Computed substitutions in a minibinder against restriction endonuclease subunit S

The target is restriction endonuclease subunit S from Staphylococcus, which may be shown here as a single domain.

Target sequence: MEFKKYLLSEISDYKTGRLNSNAAIENGKYKFFTCAPNPLTINSYSYDDDVILLAGNNANGIFHINRFNGKFDAYQRTYIIKPKFDVIDIDYLYYYLKFKLNFLRSQSIEVG

Starting minibinder sequence: NNVMVRLKIEEVGGKIKWRIVFFFEDGTIIIITFKASKEKSKEVMKEFDKFLKENPNITEEDAKKFAEKIEKII

Structure prediction before any mutation:
């Protein structure tokens, strides 16, 4: 029997997007995840993956979390998150993060 | 109800592989992994169901004690 204890940061891979929010293009081809409650659009993509997107804190302290699978780009303060282990279902991790968002802030999710 | 619990079961080489994941509110995650025969897995399932019913507010210590109990069964 194996019994292992982890922090959330140890069971998740995460990185940030790289674009400024002004890269958005009206009626673009791909989703562009920013601090806005809904994704914007853009005509290029840096990622093609099955991920969780957690918008960084805005001036109002409101965090937005999105579930997405496909081609997209992201703002430099948007976290791109996926589980490290196959035992952790990404949809389950998404709902866990969505309900426990205040614990994510208290755990100081690191940006690279 | 400070914990979310995920159970994953698969058959591997005539045995049952168990993976039990506890997601605690403070960001702690515990993963328990073991293999058991099909017969022992019937007993493990009963113990797991009993554990969930008896512990509506699971702690890390509860998860550890549960793992120790299962180890004696398998």
């Amino acid at each position: 029997m194996e019994f292992k204890k982890y922090l959330l940061s140890e069971i998740s891979d995460y990185k940030t997007g790289r674009l400024n929010s002004n890269a958005a293009i009206e009626n673009g081809k791909y989703k562009f995840f920013t601090c806005a409650p809904n994704p914007l659009t853009i005509n290029s993509y840096s990622y093609d993956d099955d991920v969780i997107l957690l918008a960084g804190n805005n001036a109002n302290g409101i965090f937005h979390i999105n579930r997405f699978n496909g081609k997209f780009d992201a703002y430099q303060r948007t976290y791109i998150i996926k589980p490290k282990f196959d035992v952790i279902d990404i949809d389950y991790l998404y709902y866990y993060l969505k309900f426990k968002l205040n614990f994510l802030r208290s755990q100081s999710i690191e940006v690279g | 109800n400070n914990v979310m619990v995920r159970l994953k079961i698969e058959e591997v080489g005539g045995k049952i592989k168990w993976r039990i994941v506890f997601f605690f509110e403070d960001g702690t995650i515990i993963i328990i992994t073991f293999k058991a025969s099909k017969e022992k897995s019937k007993e493990v399932m009963k113990e797991f169901d009993k554990f969930l019913k008896e512990n509506p507010n699971i702690t890390e210590e509860d998860a550890k004690k549960f793992a120790e109990k299962i180890e004696k069964i398998i």

Every structure and every binding outcome described here was computed by structure prediction; none was measured.

1. The starting design, which served as the first reference, was changed by Phe23Ile/Ile32Asn, and the predicted consequence for binding was severe impairment. Phe23, on binder strand 2, had packed against the target's Ile88, Tyr92 and Tyr96. Ile32, on strand 3, had covered the target's Met1 and Phe3. In the variant neither new side chain could be placed reliably. A likely reason is that isoleucine gave up an aromatic ring among tyrosines while asparagine put a polar group against nonpolar residues, though the two effects cannot be separated. The starting design remained the reference.

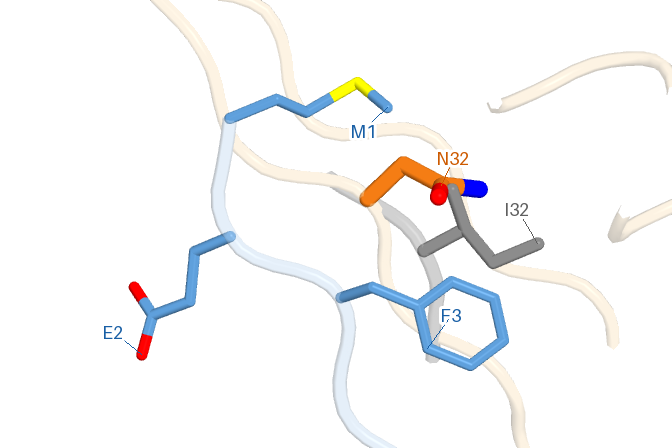
Close-up of Ile32Asn, with the old side chain in gray, the new one in orange and target residues Met1, Glu2 and Phe3 in blue. Throughout, dashed lines are the polar contacts of just the one model drawn; only those that persist from model to model count as bonds in the text.

2. In the Arg6Lys/Ile29Val variant, predicted recognition of the target was essentially intact. Arg6, on binder strand 1, had packed on the target's Tyr92; Lys6 instead formed a salt bridge with the target's Asp89. On strand 3, Val29 kept the backbone pairing with the target's Tyr6 and the packing on Ile11, but lost contact with Leu8. The shorter side chain probably cost little because it was still nonpolar. The reference did not change.

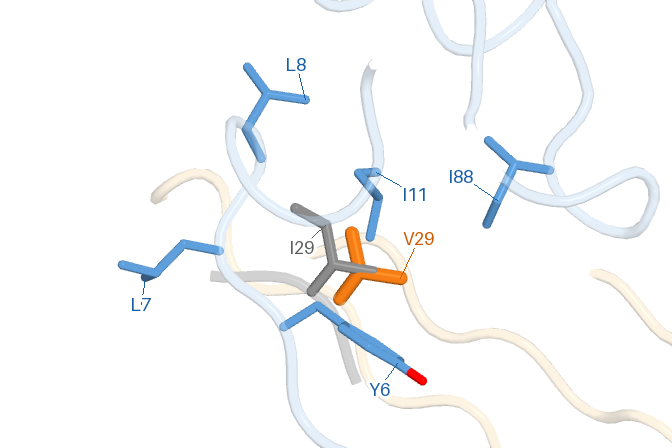
Close-up of Ile29Val, with target residues Tyr6, Leu7, Leu8, Ile11 and Ile88.

3. The next variant was tagged Asp26Asn, and the binder was now expected to bind the target about as before. Residue 26 lies in the binder loop between strands 2 and 3. The aspartate had no steady contact with the target, and the asparagine only grazed the target's Lys100. Removing a negative charge here seems to have mattered little, presumably because the side chain was hardly engaged in either form. The starting design was kept.

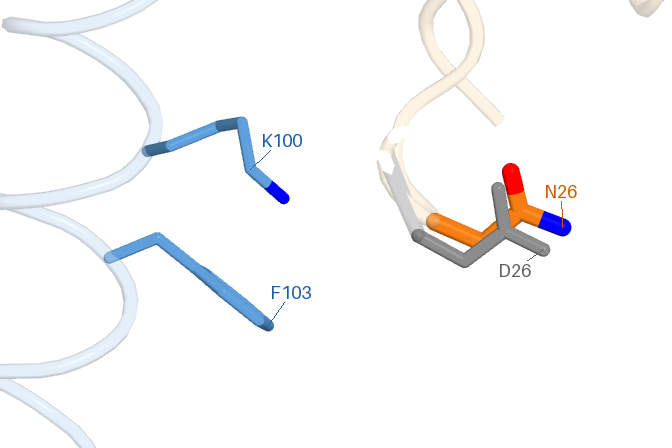
Close-up of Asp26Asn, with target residues Lys100 and Phe103.

4. The binder was changed by Phe23Tyr/Ile29Met, with impairment as the predicted result, clear but short of the most severe. In the reference, Phe23 packed on the target's Ile88, Tyr92 and Tyr96, while Ile29 packed on Leu8 and Ile11 and paired through its backbone with Tyr6. Neither replacement had a dependable position in the model, so there are no new contacts to compare. Tyrosine's added hydroxyl may have been unwelcome in a largely nonpolar setting, but methionine's share is unknown. The reference stood.

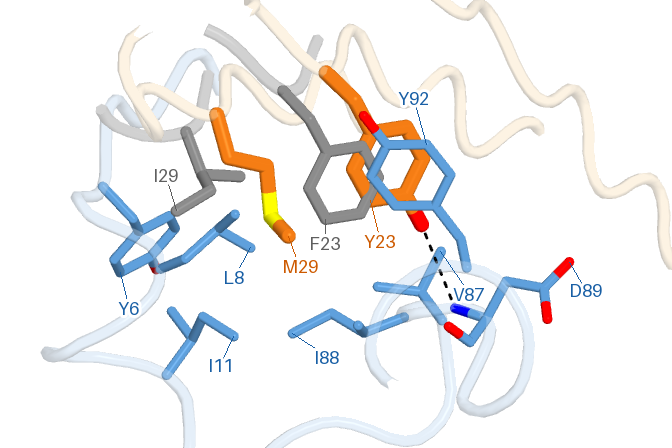
Close-up of Phe23Tyr and Ile29Met, with target residues Tyr6, Leu8, Ile11, Val87, Ile88, Asp89 and Tyr92.

5. In the Glu25Leu variant, predicted recognition of the target was much better. Residue 25 sits in the loop after binder strand 2. The glutamate had made only marginal contact with the target's Lys100 and Phe103. Leu25 packed on Phe99, Lys100 and Phe103, and its backbone hydrogen-bonded to Lys100; the binder's Met4 also reached Phe99. The probable reason is that a nonpolar side chain suits the two phenylalanines better than a charged one. This was the only substitution made, so the gain belongs to it. The variant became the new reference.

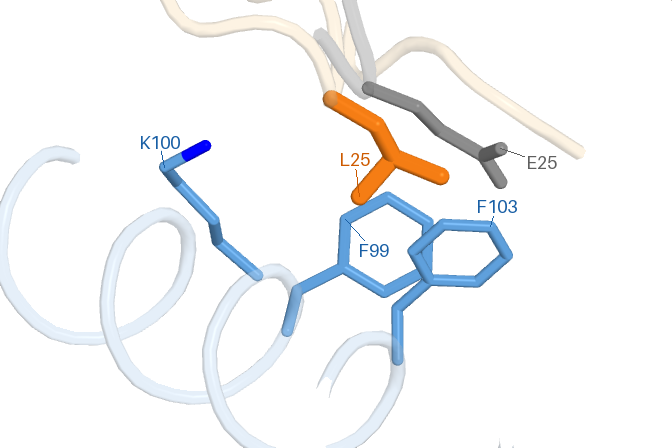
Close-up of Glu25Leu, with target residues Phe99, Lys100 and Phe103.

6. Tagged Arg6Tyr/Ile70Leu, the next variant was predicted to bind the target far less readily. In the new reference, Arg6 formed a salt bridge with the target's Asp89 and packed on Tyr92; Tyr6 kept only the packing. On helix 2, Leu70 had a weaker hold on the target's Met1 than Ile70 had. Elsewhere, the binder's Arg19 lost its salt bridge with Asp86, and both Arg19 and Lys8 left Val87. Lost charge pairing with the target's aspartates is a plausible cause, though the two substitutions were not tested apart. The Glu25Leu design remained the reference.

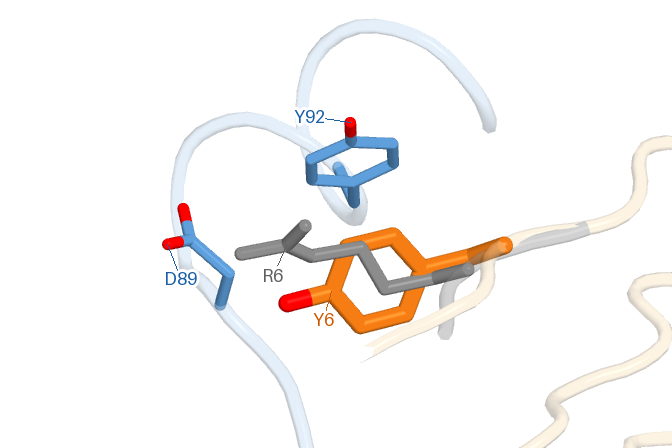
Close-up of Arg6Tyr, with target residues Asp89 and Tyr92.

7. The binder was changed by Ile32Val, and no net effect on binding was predicted. On strand 3, Val32 packed on the target's Met1 and Phe3 just as Ile32 had. Both side chains are nonpolar, and the slightly smaller one evidently still sufficed in the model. The reference was retained.

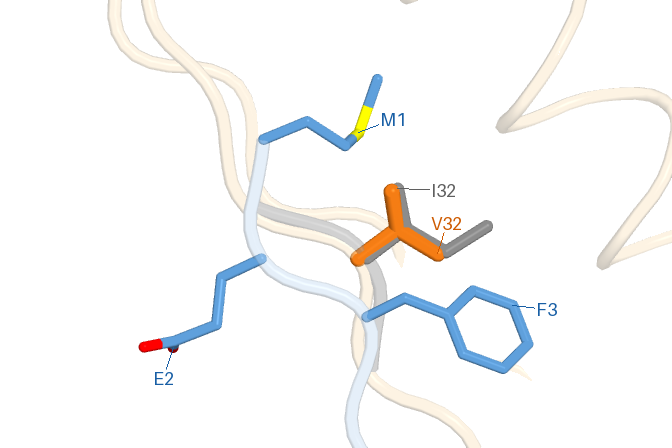
Close-up of Ile32Val, with target residues Met1, Glu2 and Phe3.

8. In the Gly27Asn/Ile29Leu variant, predicted recognition of the target was much poorer. The edited strand 3 positions do not show why. Asn27 kept the backbone pairing with the target's Leu8 and added contacts with Leu8, Tyr96 and Lys100, while Leu29 kept all the contacts of Ile29. Losses appeared on neighboring strands: the binder's Arg6 and Arg19 gave up their salt bridges with the target's Asp89 and Asp86, and Lys8 left Val87. The missing charge pairs may have outweighed the new contacts. The reference was unchanged.

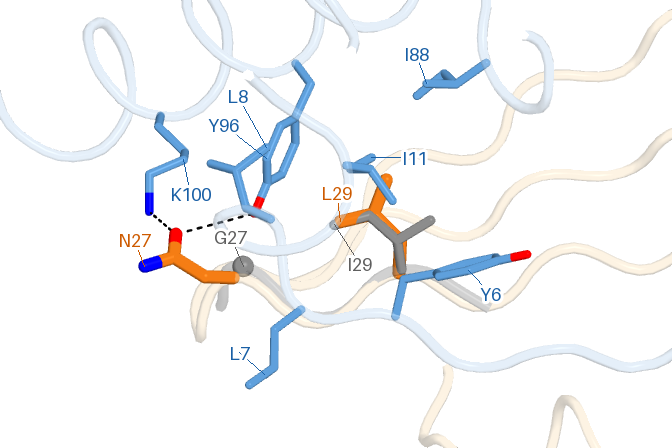
Close-up of Gly27Asn and Ile29Leu, with target residues Tyr6, Leu7, Leu8, Ile11, Ile88, Tyr96 and Lys100.

9. Tagged Lys8Asn/Phe23Glu, this variant was expected to bind the target far less readily. In the reference, Lys8 on strand 1 packed on the target's Val87, and Phe23 on strand 2 packed on Ile88 and Tyr96. Neither replacement could be positioned with confidence. A charged glutamate is a poor substitute for an aromatic ring beside nonpolar and aromatic residues, which may account for much of the loss, but the contribution of Lys8Asn was not isolated. The reference stayed in place.

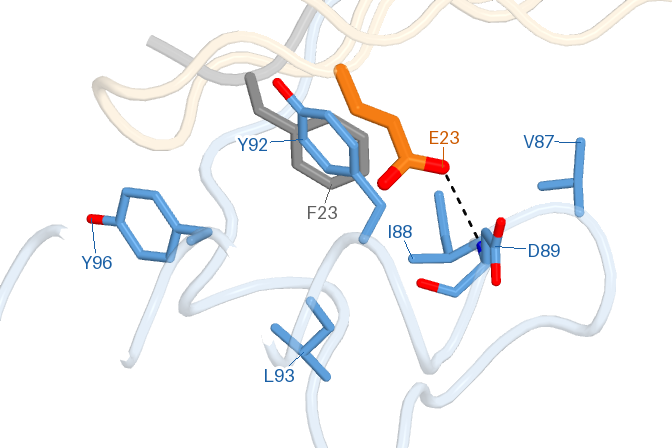
Close-up of Phe23Glu, with target residues Val87, Ile88, Asp89, Tyr92, Leu93 and Tyr96.

10. The binder was changed by Lys8Glu/Arg19Phe, and severe impairment of binding was predicted. These residues neighbor each other on strands 1 and 2. Lys8 had packed on the target's Val87, whereas Glu8 scarcely met it. Arg19 had both packed on Val87 and formed a salt bridge with Asp86; Phe19 preserved only the packing. Together the substitutions removed two positive charges and added a negative one near an acidic target residue, which probably disfavored binding. The reference was not replaced.

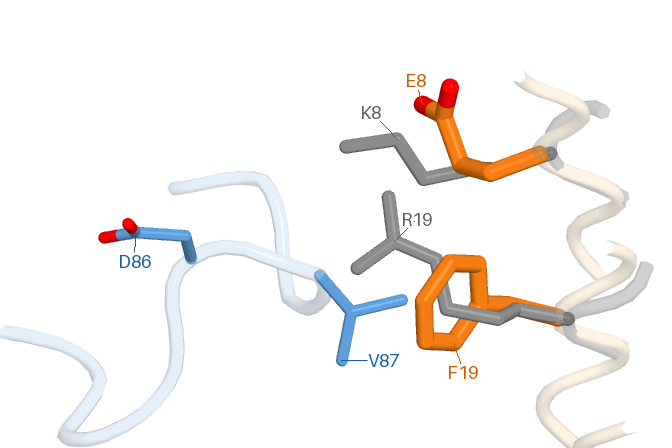
Close-up of Lys8Glu and Arg19Phe, with target residues Asp86 and Val87.

11. In the Arg6Gln/Asp26Asn variant, predicted recognition of the target was better. Arg6 had paired with the target's Asp89 and packed on Tyr92. Gln6 kept the packing, and its side chain hydrogen-bonded to the target backbone at Val87 and Asp89. Asn26, like Asp26, only skimmed Lys100. The binder's Met4 and Lys8 lost contacts with Phe99 and Val87, while Ile31 gained Val87 and Ile74 gained Met1. The new polar contacts of Gln6 may explain the gain, especially as Asp26Asn alone had been neutral in the starting design, but Arg6Gln was not tested by itself. This variant became the reference.

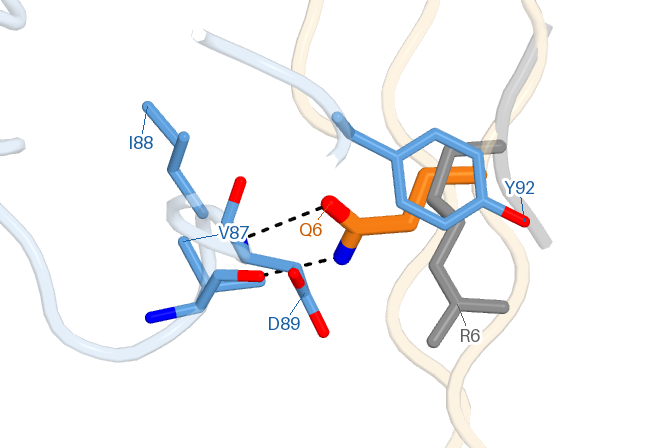
Close-up of Arg6Gln, with target residues Val87, Ile88, Asp89 and Tyr92.

12. Tagged Glu11Lys/Glu43Ile, the next variant was predicted to bind the target about as before. Residue 11 is on binder strand 1 and residue 43 on helix 1. None of the old or new side chains had a steady contact with the target, so even a reversal of charge and a switch from charged to nonpolar had little at the interface to disturb. The reference was kept.

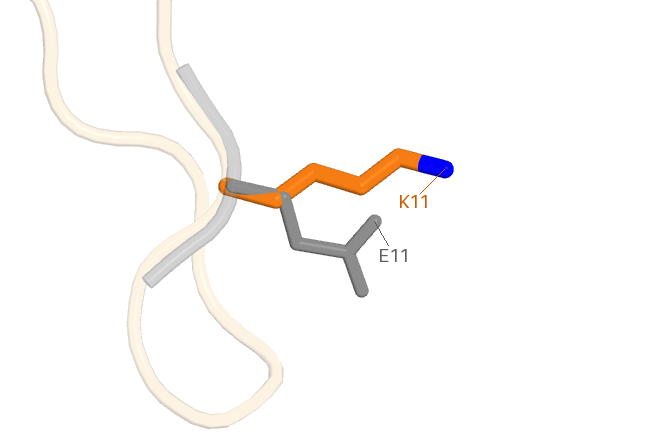
Close-up of Glu11Lys, with no target residue close enough to be drawn.

13. The binder was changed by Ile32Tyr, with no net effect on binding predicted. Tyr32 still packed on the target's Phe3 but no longer on Met1. The binder's Phe34, Ile70 and Ile74 also lost their contacts with Met1. The aromatic ring retained at Phe3 may have compensated, although the contacts alone do not fully explain why so little changed. The reference held.

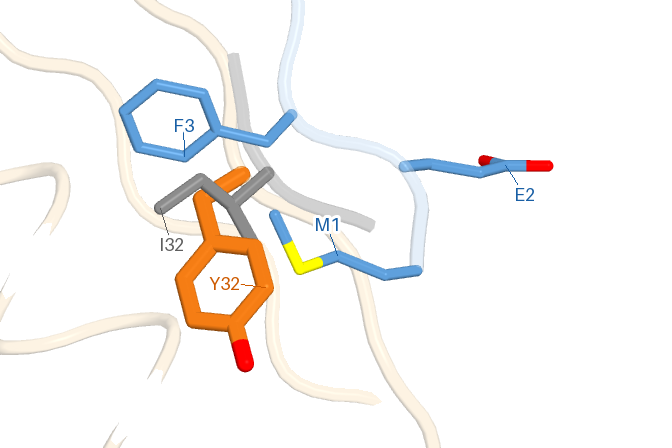
Close-up of Ile32Tyr, with target residues Met1, Glu2 and Phe3.

14. In the Gln6Phe/Arg19Val variant, predicted recognition of the target was far poorer. Phe6 still packed on the target's Tyr92 but lost the side-chain hydrogen bonds to the backbone of Val87 and Asp89. Val19 lost the salt bridge with Asp86 and nearly all contact with Val87. Met4 regained Phe99, while Phe23 left Ile88 and Ile31 left Val87. Neither new side chain can form the polar interactions it replaced, a likely reason for the decline, though the two losses came together. The reference remained as it was.

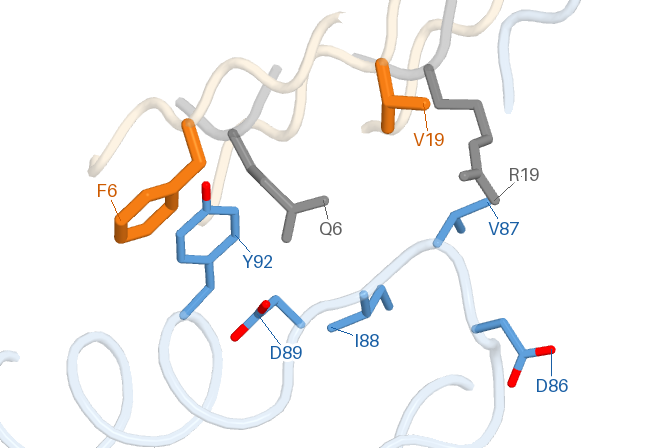
Close-up of Gln6Phe and Arg19Val, with target residues Asp86, Val87, Ile88, Asp89 and Tyr92.

15. Tagged Glu43Ile, this variant was expected to bind the target as before, within a narrow margin. On helix 1, neither the glutamate nor the isoleucine had steady contact with the target. The binder's Ile74 lost its packing on Met1, apparently at little cost. Distance from the target probably explains the tolerance at residue 43. The reference was not altered.

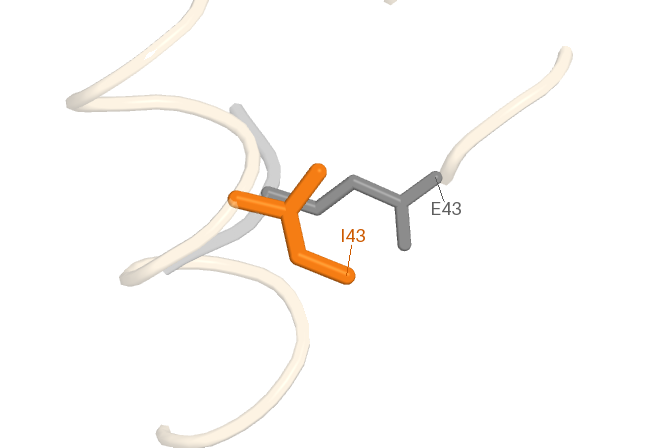
Close-up of Glu43Ile, with no target residue close enough to be drawn.

16. The binder was changed by Phe24Tyr/Ile74Glu, and no net effect on binding was predicted. On strand 2, residue 24 bonds to the target's Tyr96 through its backbone, and that bond survived the new side chain. At the binder's C-terminal end, Glu74 lost the packing that Ile74 had made on Met1. The preserved backbone bond may help explain the small effect. These substitutions were not carried forward.

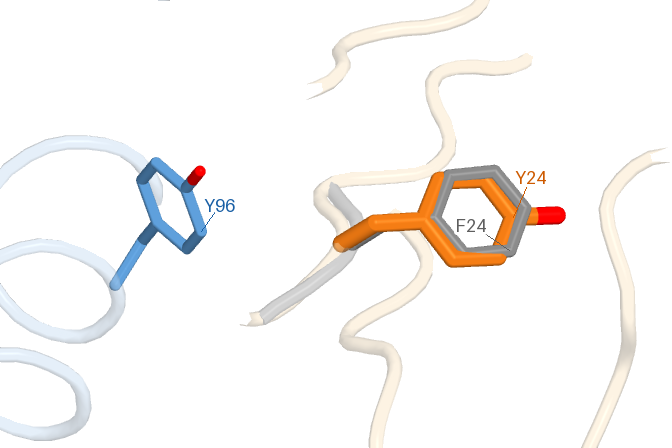
Close-up of Phe24Tyr, with target residue Tyr96.

The best design overall was therefore the Arg6Gln/Asp26Asn variant, which also carries Glu25Leu. It is predicted to bind far better than the starting design.

Final minibinder sequence: NNVMVQLKIEEVGGKIKWRIVFFFLNGTIIIITFKASKEKSKEVMKEFDKFLKENPNITEEDAKKFAEKIEKII

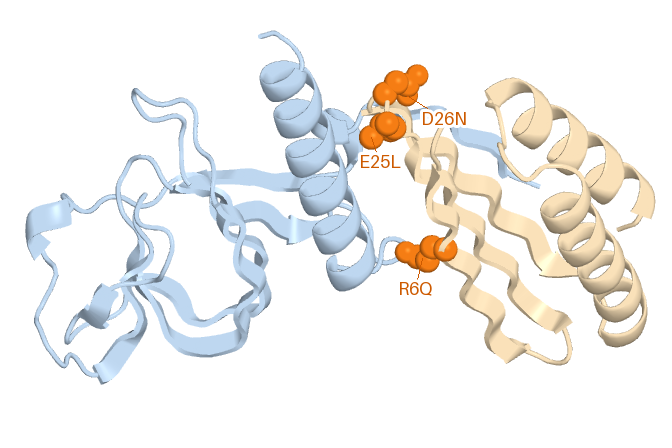
The whole final complex, with the target in pale blue, the binder in pale orange and the side chains that differ from the start shown as orange spheres.

For this target, the predictions favor a nonpolar side chain at binder residue 25, facing the target's Phe99 and Phe103; leucine there is the clearest lesson, because it was tested alone. At residue 6 they favor a polar side chain that can engage the stretch from Val87 to Asp89. Glutamine appeared in the best design and lysine was tolerated, whereas tyrosine and phenylalanine accompanied large losses, always alongside another substitution. Arginine is the safer choice at residue 19, near Asp86, and lysine at residue 8, although neither was tested singly. Phenylalanine should be kept at residue 23, where isoleucine, tyrosine and glutamate all appeared in weakened pairs. Residue 32 accepted valine or tyrosine against Phe3, but asparagine is best avoided. Residue 29 should stay nonpolar, with valine the only replacement that came through without a clear loss. Residues 11 and 43, away from the target, offer little leverage. Above all, the predictions warn against giving up polar or charged partners near the target's Asp86 and Asp89 merely to gain nonpolar packing.